Designing a Binder for a Polar, Lysine-Dotted Helical Surface

This target site is awkward because it offers few greasy footholds. Leu72, Tyr79, Val90 and Tyr91 are scattered among serines, glycines and charged groups, including Lys68, Lys82, Lys96 and Glu86. A binder has to cover the small nonpolar patches while giving the polar and charged groups suitable partners.

The target is a four helix bundle protein from Oenococcus oeni, and the binder is an 86-residue minibinder. All structures and binding outcomes described here were computed, not measured.

Target sequence: MDNQQILIKLDQGLISFANAFRQQFPIRSSSPDQKIINKNNHRSSIEDAAQVCYQTLKQLQKNRTIQKQELLNFRNQLYTLKGSLEGSSVYSSIEKQAKIDQLLKQLRELSTLAEQMRPD

Starting binder: MDLDEIMDDLGFTEEQKEKYRKKLVPTVRKIDYAARVLKDPDLASFNLKYILGYLKGAAEDADTEEQAENARRLFAVFDRELRKLQ

Computed backbone of the complex, before any changes:
Amino acid sequence: MDNQQILIKLDQGLISFANAFRQQFPIRSSSPDQKIINKNNHRSSIEDAAQVCYQTLKQLQKNRTIQKQELLNFRNQLYTLKGSLEGSSVYSSIEKQAKIDQLLKQLRELSTLAEQMRPD
Amino acid sequence: MDLDEIMDDLGFTEEQKEKYRKKLVPTVRKIDYAARVLKDPDLASFNLKYILGYLKGAAEDADTEEQAENARRLFAVFDRELRKLQ
């Protein structure tokens, strides 16, 4: 699979991940609990890390050549996203941990794809 | 570096330390191996950035302010270690 095909799959996969994350952890709009209200008012660190990954991916798609440092930076950003998602389980219930594990499976697939890319 | 020593210096209880050991002990060992044995600061940085993301996620999803503060204090320690490599 060449770099162009990998970039298309990574794009589709990051969008699928972001959608799955929002579906699993929806923003609640009517809770009187201040803790829940505060979480709804803050963009999660997971969403922020995913957006960083997606912006870097869009830049890789636009570049004529893939530089080694750009590729390493993208892989590093995926590791940060994986870390943030795993860290969300530290204090979480068994049910929340199971949802996180499903999302981690998606990130492992993205990481495998990213490792197949080669600098030009 | 030794994760238990770091957490002891921060005043963590044994219960609090156990929350972090499963994921962070192996990663700290990878950092030490990369830095000390392989002399590979990029690999050490990758593993430090994983830990920083982990602790940020833990602080964000903590149930109490005490849990969030513990994660932030641990974050500050590993953030300092990352800056030493840059």
């Amino acid at each position: 699979m060449d770099n162009q095909q990998i970039l298309i799959k990574l794009d589709q996969g990051l969008i699928s991940f972001a959608n799955a994350f929002r579906q699993q952890f929806p923003i609640r709009s009517s809770s009187p609990d201040q803790k829940i209200i505060n979480k709804n008012n803050h963009r999660s660190s997971i969403e922020d890390a995913a957006q960083v990954c997606y912006q870097t991916l869009k830049q890789l798609q636009k570049n004529r050549t893939i530089q080694k440092q750009e590729l390493l930076n993208f892989r590093n950003q995926l590791y940060t996203l994986k870390g943030s998602l795993e860290g969300s389980s530290v204090y979480s219930s068994i049910e929340k941990q199971a949802k996180i594990d499903q999302l981690l499976k998606q990130l492992r697939e993205l990481s495998t794809l990213a490792e197949q890319m080669r600098p030009d | 570096m030794d994760l238990d020593e770091i957490m002891d210096d921060l005043g963590f209880t044994e219960e609090q330390k156990e929350k972090y050991r499963k994921k962070l002990v192996p990663t700290v060992r990878k950092i030490d191996y990369a830095a000390r044995v392989l002399k590979d600061p990029d690999l050490a940085s990758f593993n430090l950035k994983y830990i920083l993301g982990y602790l940020k996620g833990a602080a964000e999803d903590a149930d109490t302010e005490e849990q969030a503060e513990n994660a932030r204090r641990l974050f500050a320690v590993f953030d300092r270690e990352l800056r030493k490599l840059q």

In the starting model, helix 3 of the binder did most of the work. Its Tyr54 lay against target Glu86, Gly87 and Val90, its Glu60 bonded to Ser45, and its Asp61 formed a salt bridge with Lys96. Each mutant below was compared with the running best, which began as this design.

The first mutant combined three helix 3 swaps: F46M, K56A and G57K. It is predicted to be strongly deleterious, so the starting design stayed in place. Phe46 had rested on target Asn76 and Tyr79, and Lys56 on Ser45, while Gly57 made only slight contact. The mutant had no reliable modelled pose, so its contacts cannot say which swap did the harm.

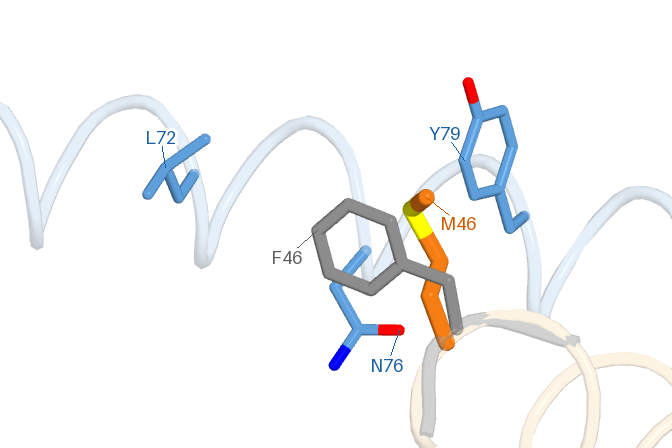
The F46M swap laid onto the earlier pose, with the old side chain in gray, the new one in orange and target Leu72, Asn76 and Tyr79 in blue. The close-ups each come from a single predicted structure, whose polar contacts are dashed; the text counts only contacts that most of the models share.

Next came Y20L on helix 2 with Q67G on helix 4. Computed binding went down, and the running best was unchanged. Tyr20 had touched target Val90 and hydrogen-bonded to Tyr91; Leu20 kept only a faint contact with Val90. Gly67 lost its side-chain packing on Tyr91, though its backbone bonded there instead. Leucine cannot replace tyrosine's hydrogen bond, which may be part of the cost.

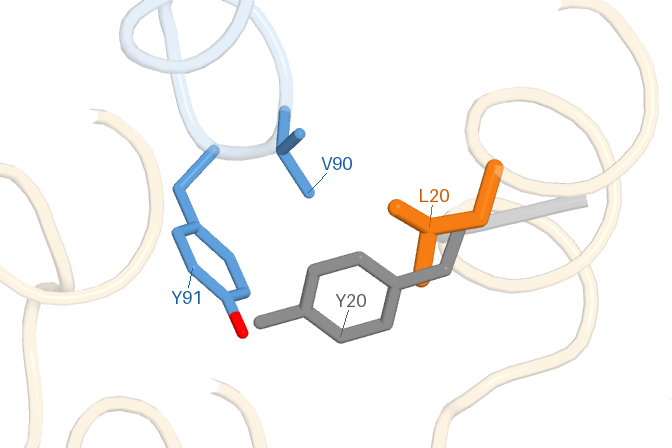
The Y20L swap beside target Val90 and Tyr91.

Another mutant carried S45I and Y50N on helix 3, plus Q67E on helix 4. The calculation strongly disfavored it, and it was dropped. Ser45 had no steady target contact, Tyr50 had packed on Gly83 and Glu86 with a hydrogen bond to Glu86, and Gln67 had sat on Tyr91. The interface could not be modelled with confidence, so the three effects stay tangled.

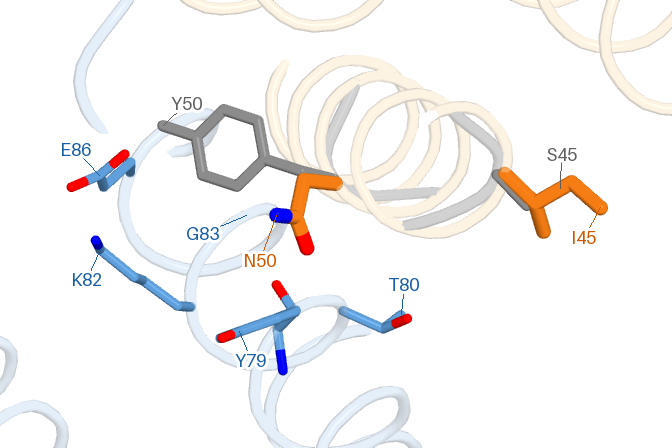
The Y50N and S45I swaps laid onto the earlier pose, near target Tyr79, Thr80, Lys82, Gly83 and Glu86.

F46M was then tried again in new company, with S45A on helix 3 and F75Y on helix 4. This mutant is predicted to be strongly beneficial, and it became the running best. Met46 packed on target Arg75 and Tyr79, where Phe46 had used Asn76 and Tyr79. Neither Ala45 nor Tyr75 made a steady contact. Elsewhere, binder Asp42 now packed on Leu72. Flexible methionine may suit this patch, but the gain belongs to the three swaps together.

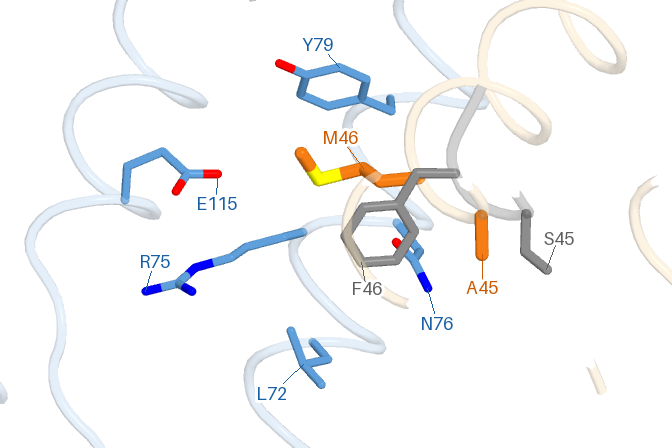
The F46M and S45A swaps near target Leu72, Arg75, Asn76, Tyr79 and Glu115.

From that design, K49R and Y50M on helix 3 were combined with Q67R on helix 4. The modelled interaction got weaker, and the mutant was not kept. Arg49 still packed on target Asn76, and Arg67 on Tyr91. Met50 held Tyr79 and Lys82 but lost Gly83 and the hydrogen bond to Glu86, a bond methionine's side chain is poorly equipped to make. That loss is a plausible contributor.

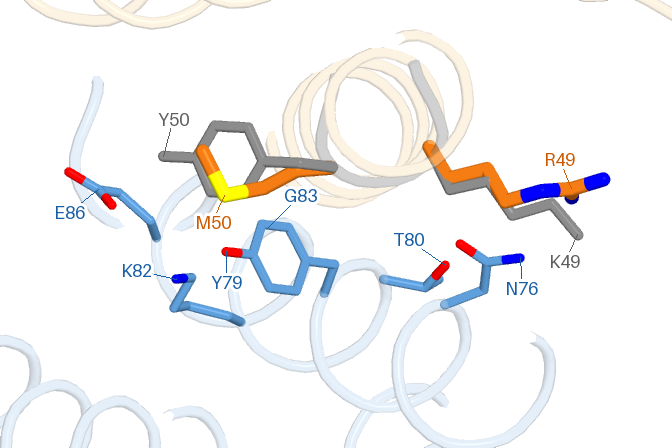
The Y50M and K49R swaps near target Asn76, Tyr79, Thr80, Lys82, Gly83 and Glu86.

The following mutant held K19D and Y20F on helix 2 and Y54R on helix 3. It is expected to hurt binding badly, so the running best stood. Lys19 had packed on target Tyr91, which Tyr20 only grazed, while Tyr54 had covered Gly83, Glu86, Gly87 and Val90. No trustworthy pose remained. Putting a charged arginine in place of an aromatic ring beside Val90 may have contributed, but nothing isolates it.

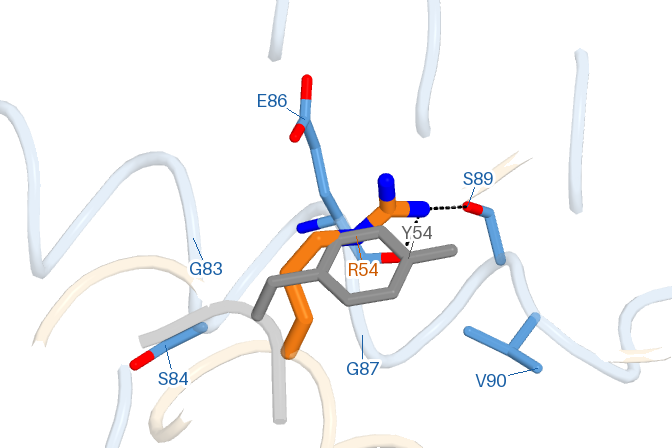
The Y54R swap near target Gly83, Ser84, Glu86, Gly87, Ser89 and Val90.

Two helix 3 swaps followed, K49N and Y54F. Together they are predicted to be beneficial, and this mutant became the new running best. Asn49 stayed on target Asn76 and added a backbone hydrogen bond to Thr80. Phe54 kept every contact of Tyr54, on Gly83, Glu86, Gly87 and Val90. The tyrosine hydroxyl therefore seems dispensable here, although the two swaps were not tested apart.

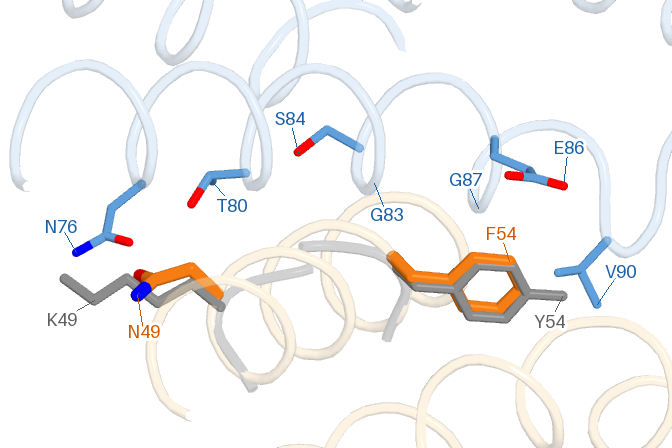
The Y54F and K49N swaps near target Asn76, Thr80, Gly83, Ser84, Glu86, Gly87 and Val90.

K19R on helix 2 was paired with A62V in the loop before helix 4. The calculation called this pair neutral, and the running best was retained. Arg19 kept the contact with target Tyr91, reached Val90 and hydrogen-bonded to its backbone, while Val62 stayed on Tyr91. Binder Tyr20, however, lost its hydrogen bond to Tyr91. Arginine keeps lysine's positive charge, which fits the small net change.

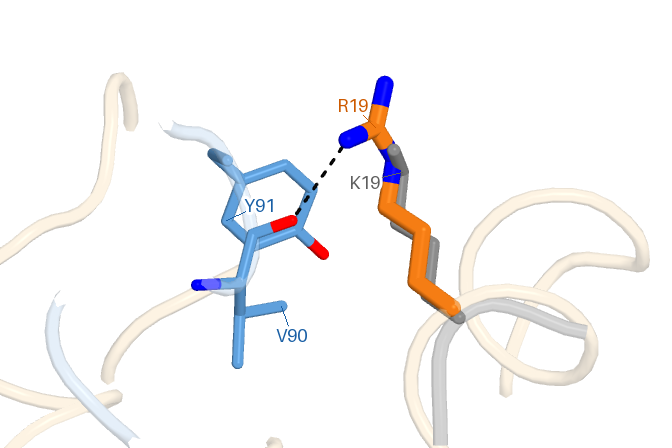
The K19R swap beside target Val90 and Tyr91.

The next mutant had F54N and E60H on helix 3 and Q67W on helix 4. It is disfavored by the calculation and was set aside. Asn54 kept only Gly83 of the four target residues Phe54 had packed on. His60 gave up Ser44 and Ser45 for His42, and Trp67 made no steady contact. Small, polar asparagine probably covers this patch poorly, but all three positions lost something.

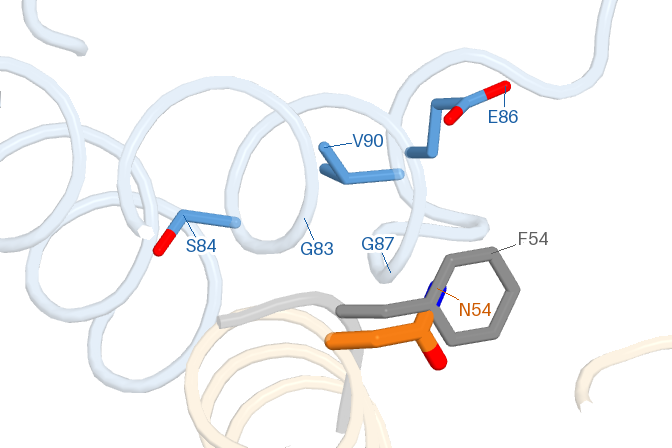
The F54N swap near target Gly83, Ser84, Glu86, Gly87 and Val90.

M46F and N49R, both on helix 3, were tried together. Computed binding went down sharply, leaving the running best as it was. Phe46 actually touched more of the target, adding Asn76 to Arg75 and Tyr79. Arg49 kept Asn76 but lost the backbone bond to Thr80, and binder Asp42 came away from Leu72. These modest losses do not fully account for so large a drop.

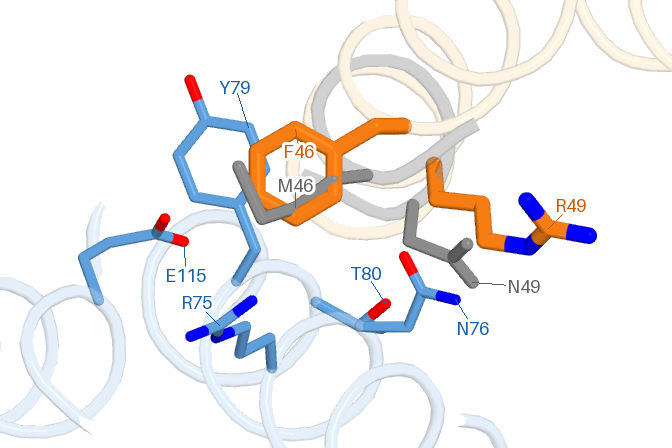
The M46F and N49R swaps near target Arg75, Asn76, Tyr79, Thr80 and Glu115.

K23A on helix 2 was joined by D42R and F54Y on helix 3. The mutant is predicted to be strongly deleterious and was rejected. Ala23 lost the light touches Lys23 had made, including one to target Glu86. Tyr54 repeated all of Phe54's contacts. Arg42 still packed on Leu72 but brought a positive charge close to Lys68, so repulsion there is a reasonable suspect.

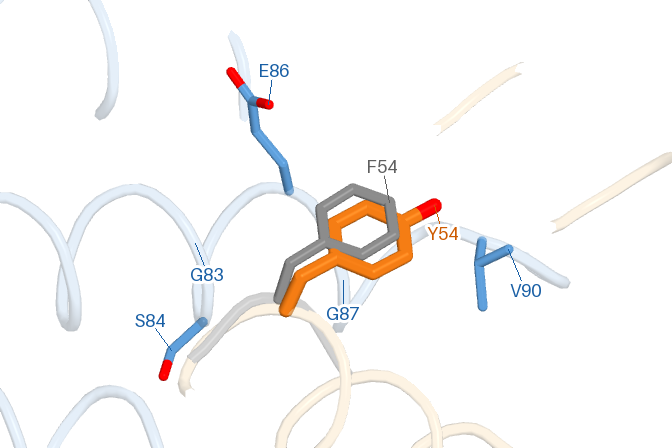
The F54Y swap near target Gly83, Ser84, Glu86, Gly87 and Val90.

D42S was then combined with E60K, again on helix 3. The modelled interaction got weaker, and neither swap was carried forward. Ser42 still packed on target Leu72. Lys60 kept Ser45 and found new partners, hydrogen-bonding to the backbone of Arg43 and forming a salt bridge with Asp48, but it lost Ser44 and the bonds to Ser45. Binder Ala58 also lost its contacts with Gly87 and Val90. New bonds evidently did not make up for the rest.

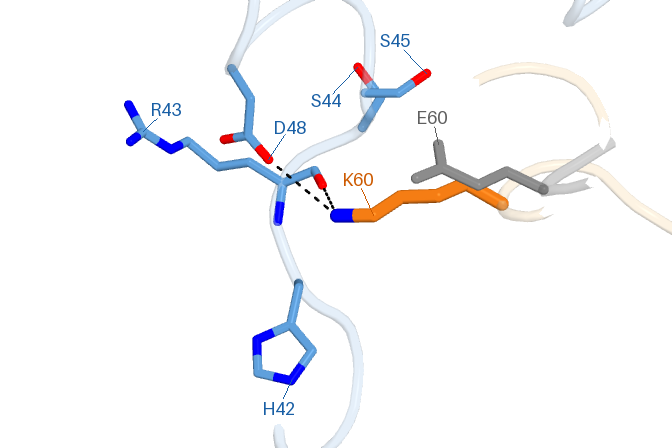
The E60K swap near target His42, Arg43, Ser44, Ser45 and Asp48.

Another mutant brought F54H and A58I on helix 3 and A62W in the loop. It is expected to hurt binding, and the running best held. His54 kept target Gly83, Glu86 and Gly87 but not Val90. Ile58 still packed on Val90 without the backbone bond to Gly87, and Trp62 only brushed Asn38 and Tyr91. Histidine is more polar than phenylalanine, which may explain the lost valine contact.

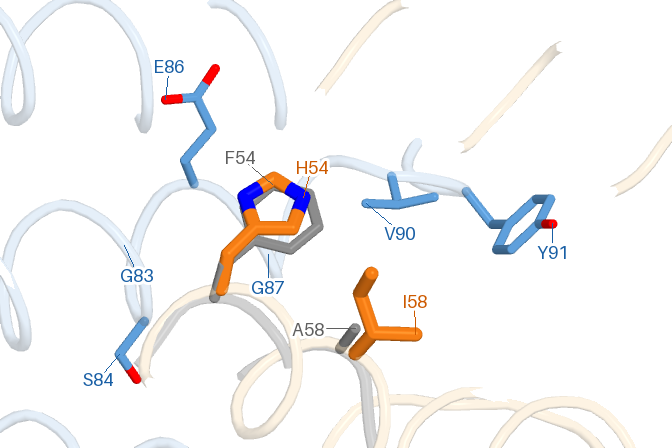
The F54H and A58I swaps near target Gly83, Ser84, Glu86, Gly87, Val90 and Tyr91.

A45P, Y50R and D61E, all on helix 3, made up the next mutant. It is predicted to be deleterious and was not adopted. Arg50 gained a salt bridge with target Glu86 but sat close to the like-charged Lys82. Glu61 kept the salt bridge with Lys96, and Pro45 still only grazed Asn76. Binder Asn49, however, lost both its contacts. Proline tends to disrupt helices, so it may have disturbed that neighboring stretch.

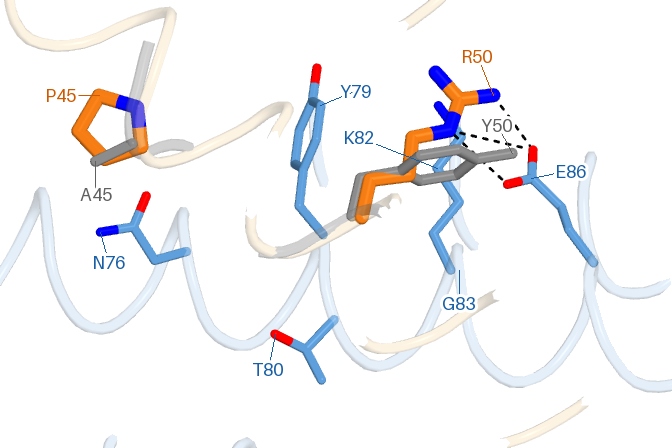
The Y50R and A45P swaps near target Asn76, Tyr79, Thr80, Lys82, Gly83 and Glu86.

K23L on helix 2 came with M46F and G53A on helix 3. The combination is strongly disfavored by the calculation, and the running best survived. Leu23 packed on target Val90, while Phe46 exchanged Arg75 for Asn76 and stayed on Tyr79. Ala53 packed on Thr80 but lost glycine's backbone bonds to Ser84. Even alanine's small side chain may be too much at such a close backbone contact.

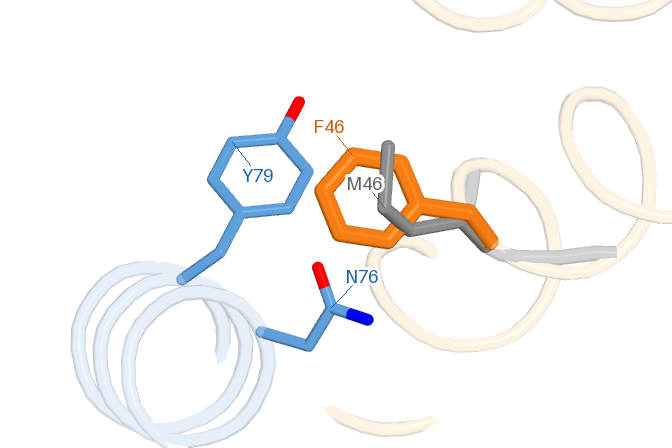
The M46F swap, with the old binder laid onto the new pose, near target Asn76 and Tyr79.

I31A on helix 2, Y50S on helix 3 and R73K on helix 4 were tested together. The result is predicted to be neutral, so the running best was kept. Positions 31 and 73 had no steady target contact before or after. Ser50 kept target Tyr79 but lost Lys82, Gly83 and the hydrogen bond to Glu86. Those contacts of Tyr50 thus look less essential than they appear.

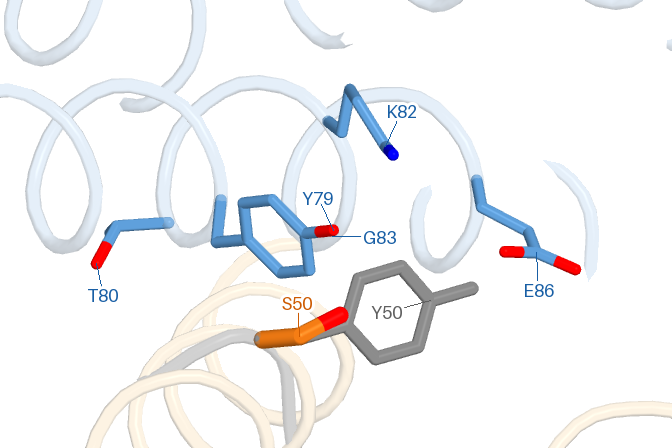
The Y50S swap near target Tyr79, Thr80, Lys82, Gly83 and Glu86.

K19M on helix 2 was combined with N49D and F54S on helix 3. Computed binding fell heavily, and the mutant was discarded. Lys19 had packed on target Tyr91, Asn49 had held Asn76 and Thr80, and Phe54 had covered the patch from Gly83 to Val90. The model could not settle on a pose. Serine is too small to replace a phenyl ring, a likely but unisolated factor.

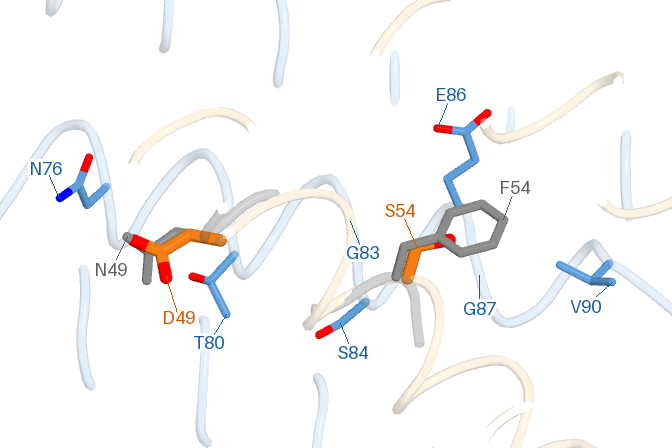
The F54S and N49D swaps near target Asn76, Thr80, Gly83, Ser84, Glu86, Gly87 and Val90.

The overall best was therefore the mutant that added K49N and Y54F to S45A, F46M and F75Y. Its computed binding is far stronger than the starting design's.

Final binder: MDLDEIMDDLGFTEEQKEKYRKKLVPTVRKIDYAARVLKDPDLAAMNLNYILGFLKGAAEDADTEEQAENARRLYAVFDRELRKLQ

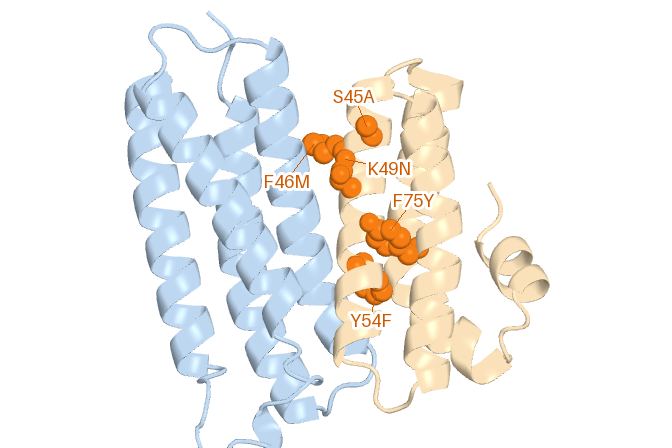
The whole final complex, with the target in pale blue, the binder in pale orange and the side chains that differ from the start as orange spheres.

What does this target want from a binder? Every mutant changed at least two positions, so these lessons are what the predictions favor, not proven single effects. Helix 3 carries most of the interface. Position 54 favors a flat aromatic side chain against target Glu86, Gly87 and Val90: phenylalanine was in the best design, while arginine, asparagine, histidine and serine all appeared in disfavored mutants. Position 46 favors methionine alongside Ala45 and Tyr75, since both returns to phenylalanine came with large losses. Position 49 favors asparagine; arginine and aspartate fared poorly there.

Charge needs matching. Asp42 suits the neighborhood of Lys68, Asp61 pairs with Lys96, and Glu60 serves Ser44 and Ser45 better than histidine or lysine appeared to. Gly53 and Ala58 are best left small where the backbones meet. Around Tyr91, the predictions favor a positive charge at 19, tyrosine at 20, a small residue at 62 and glutamine at 67. Position 50 is more forgiving, as serine was neutral there, though asparagine, methionine and arginine came in weaker mutants. The things to avoid are added positive charge near Lys68, small or polar replacements at 54, and bulk at 53, 58 or 62.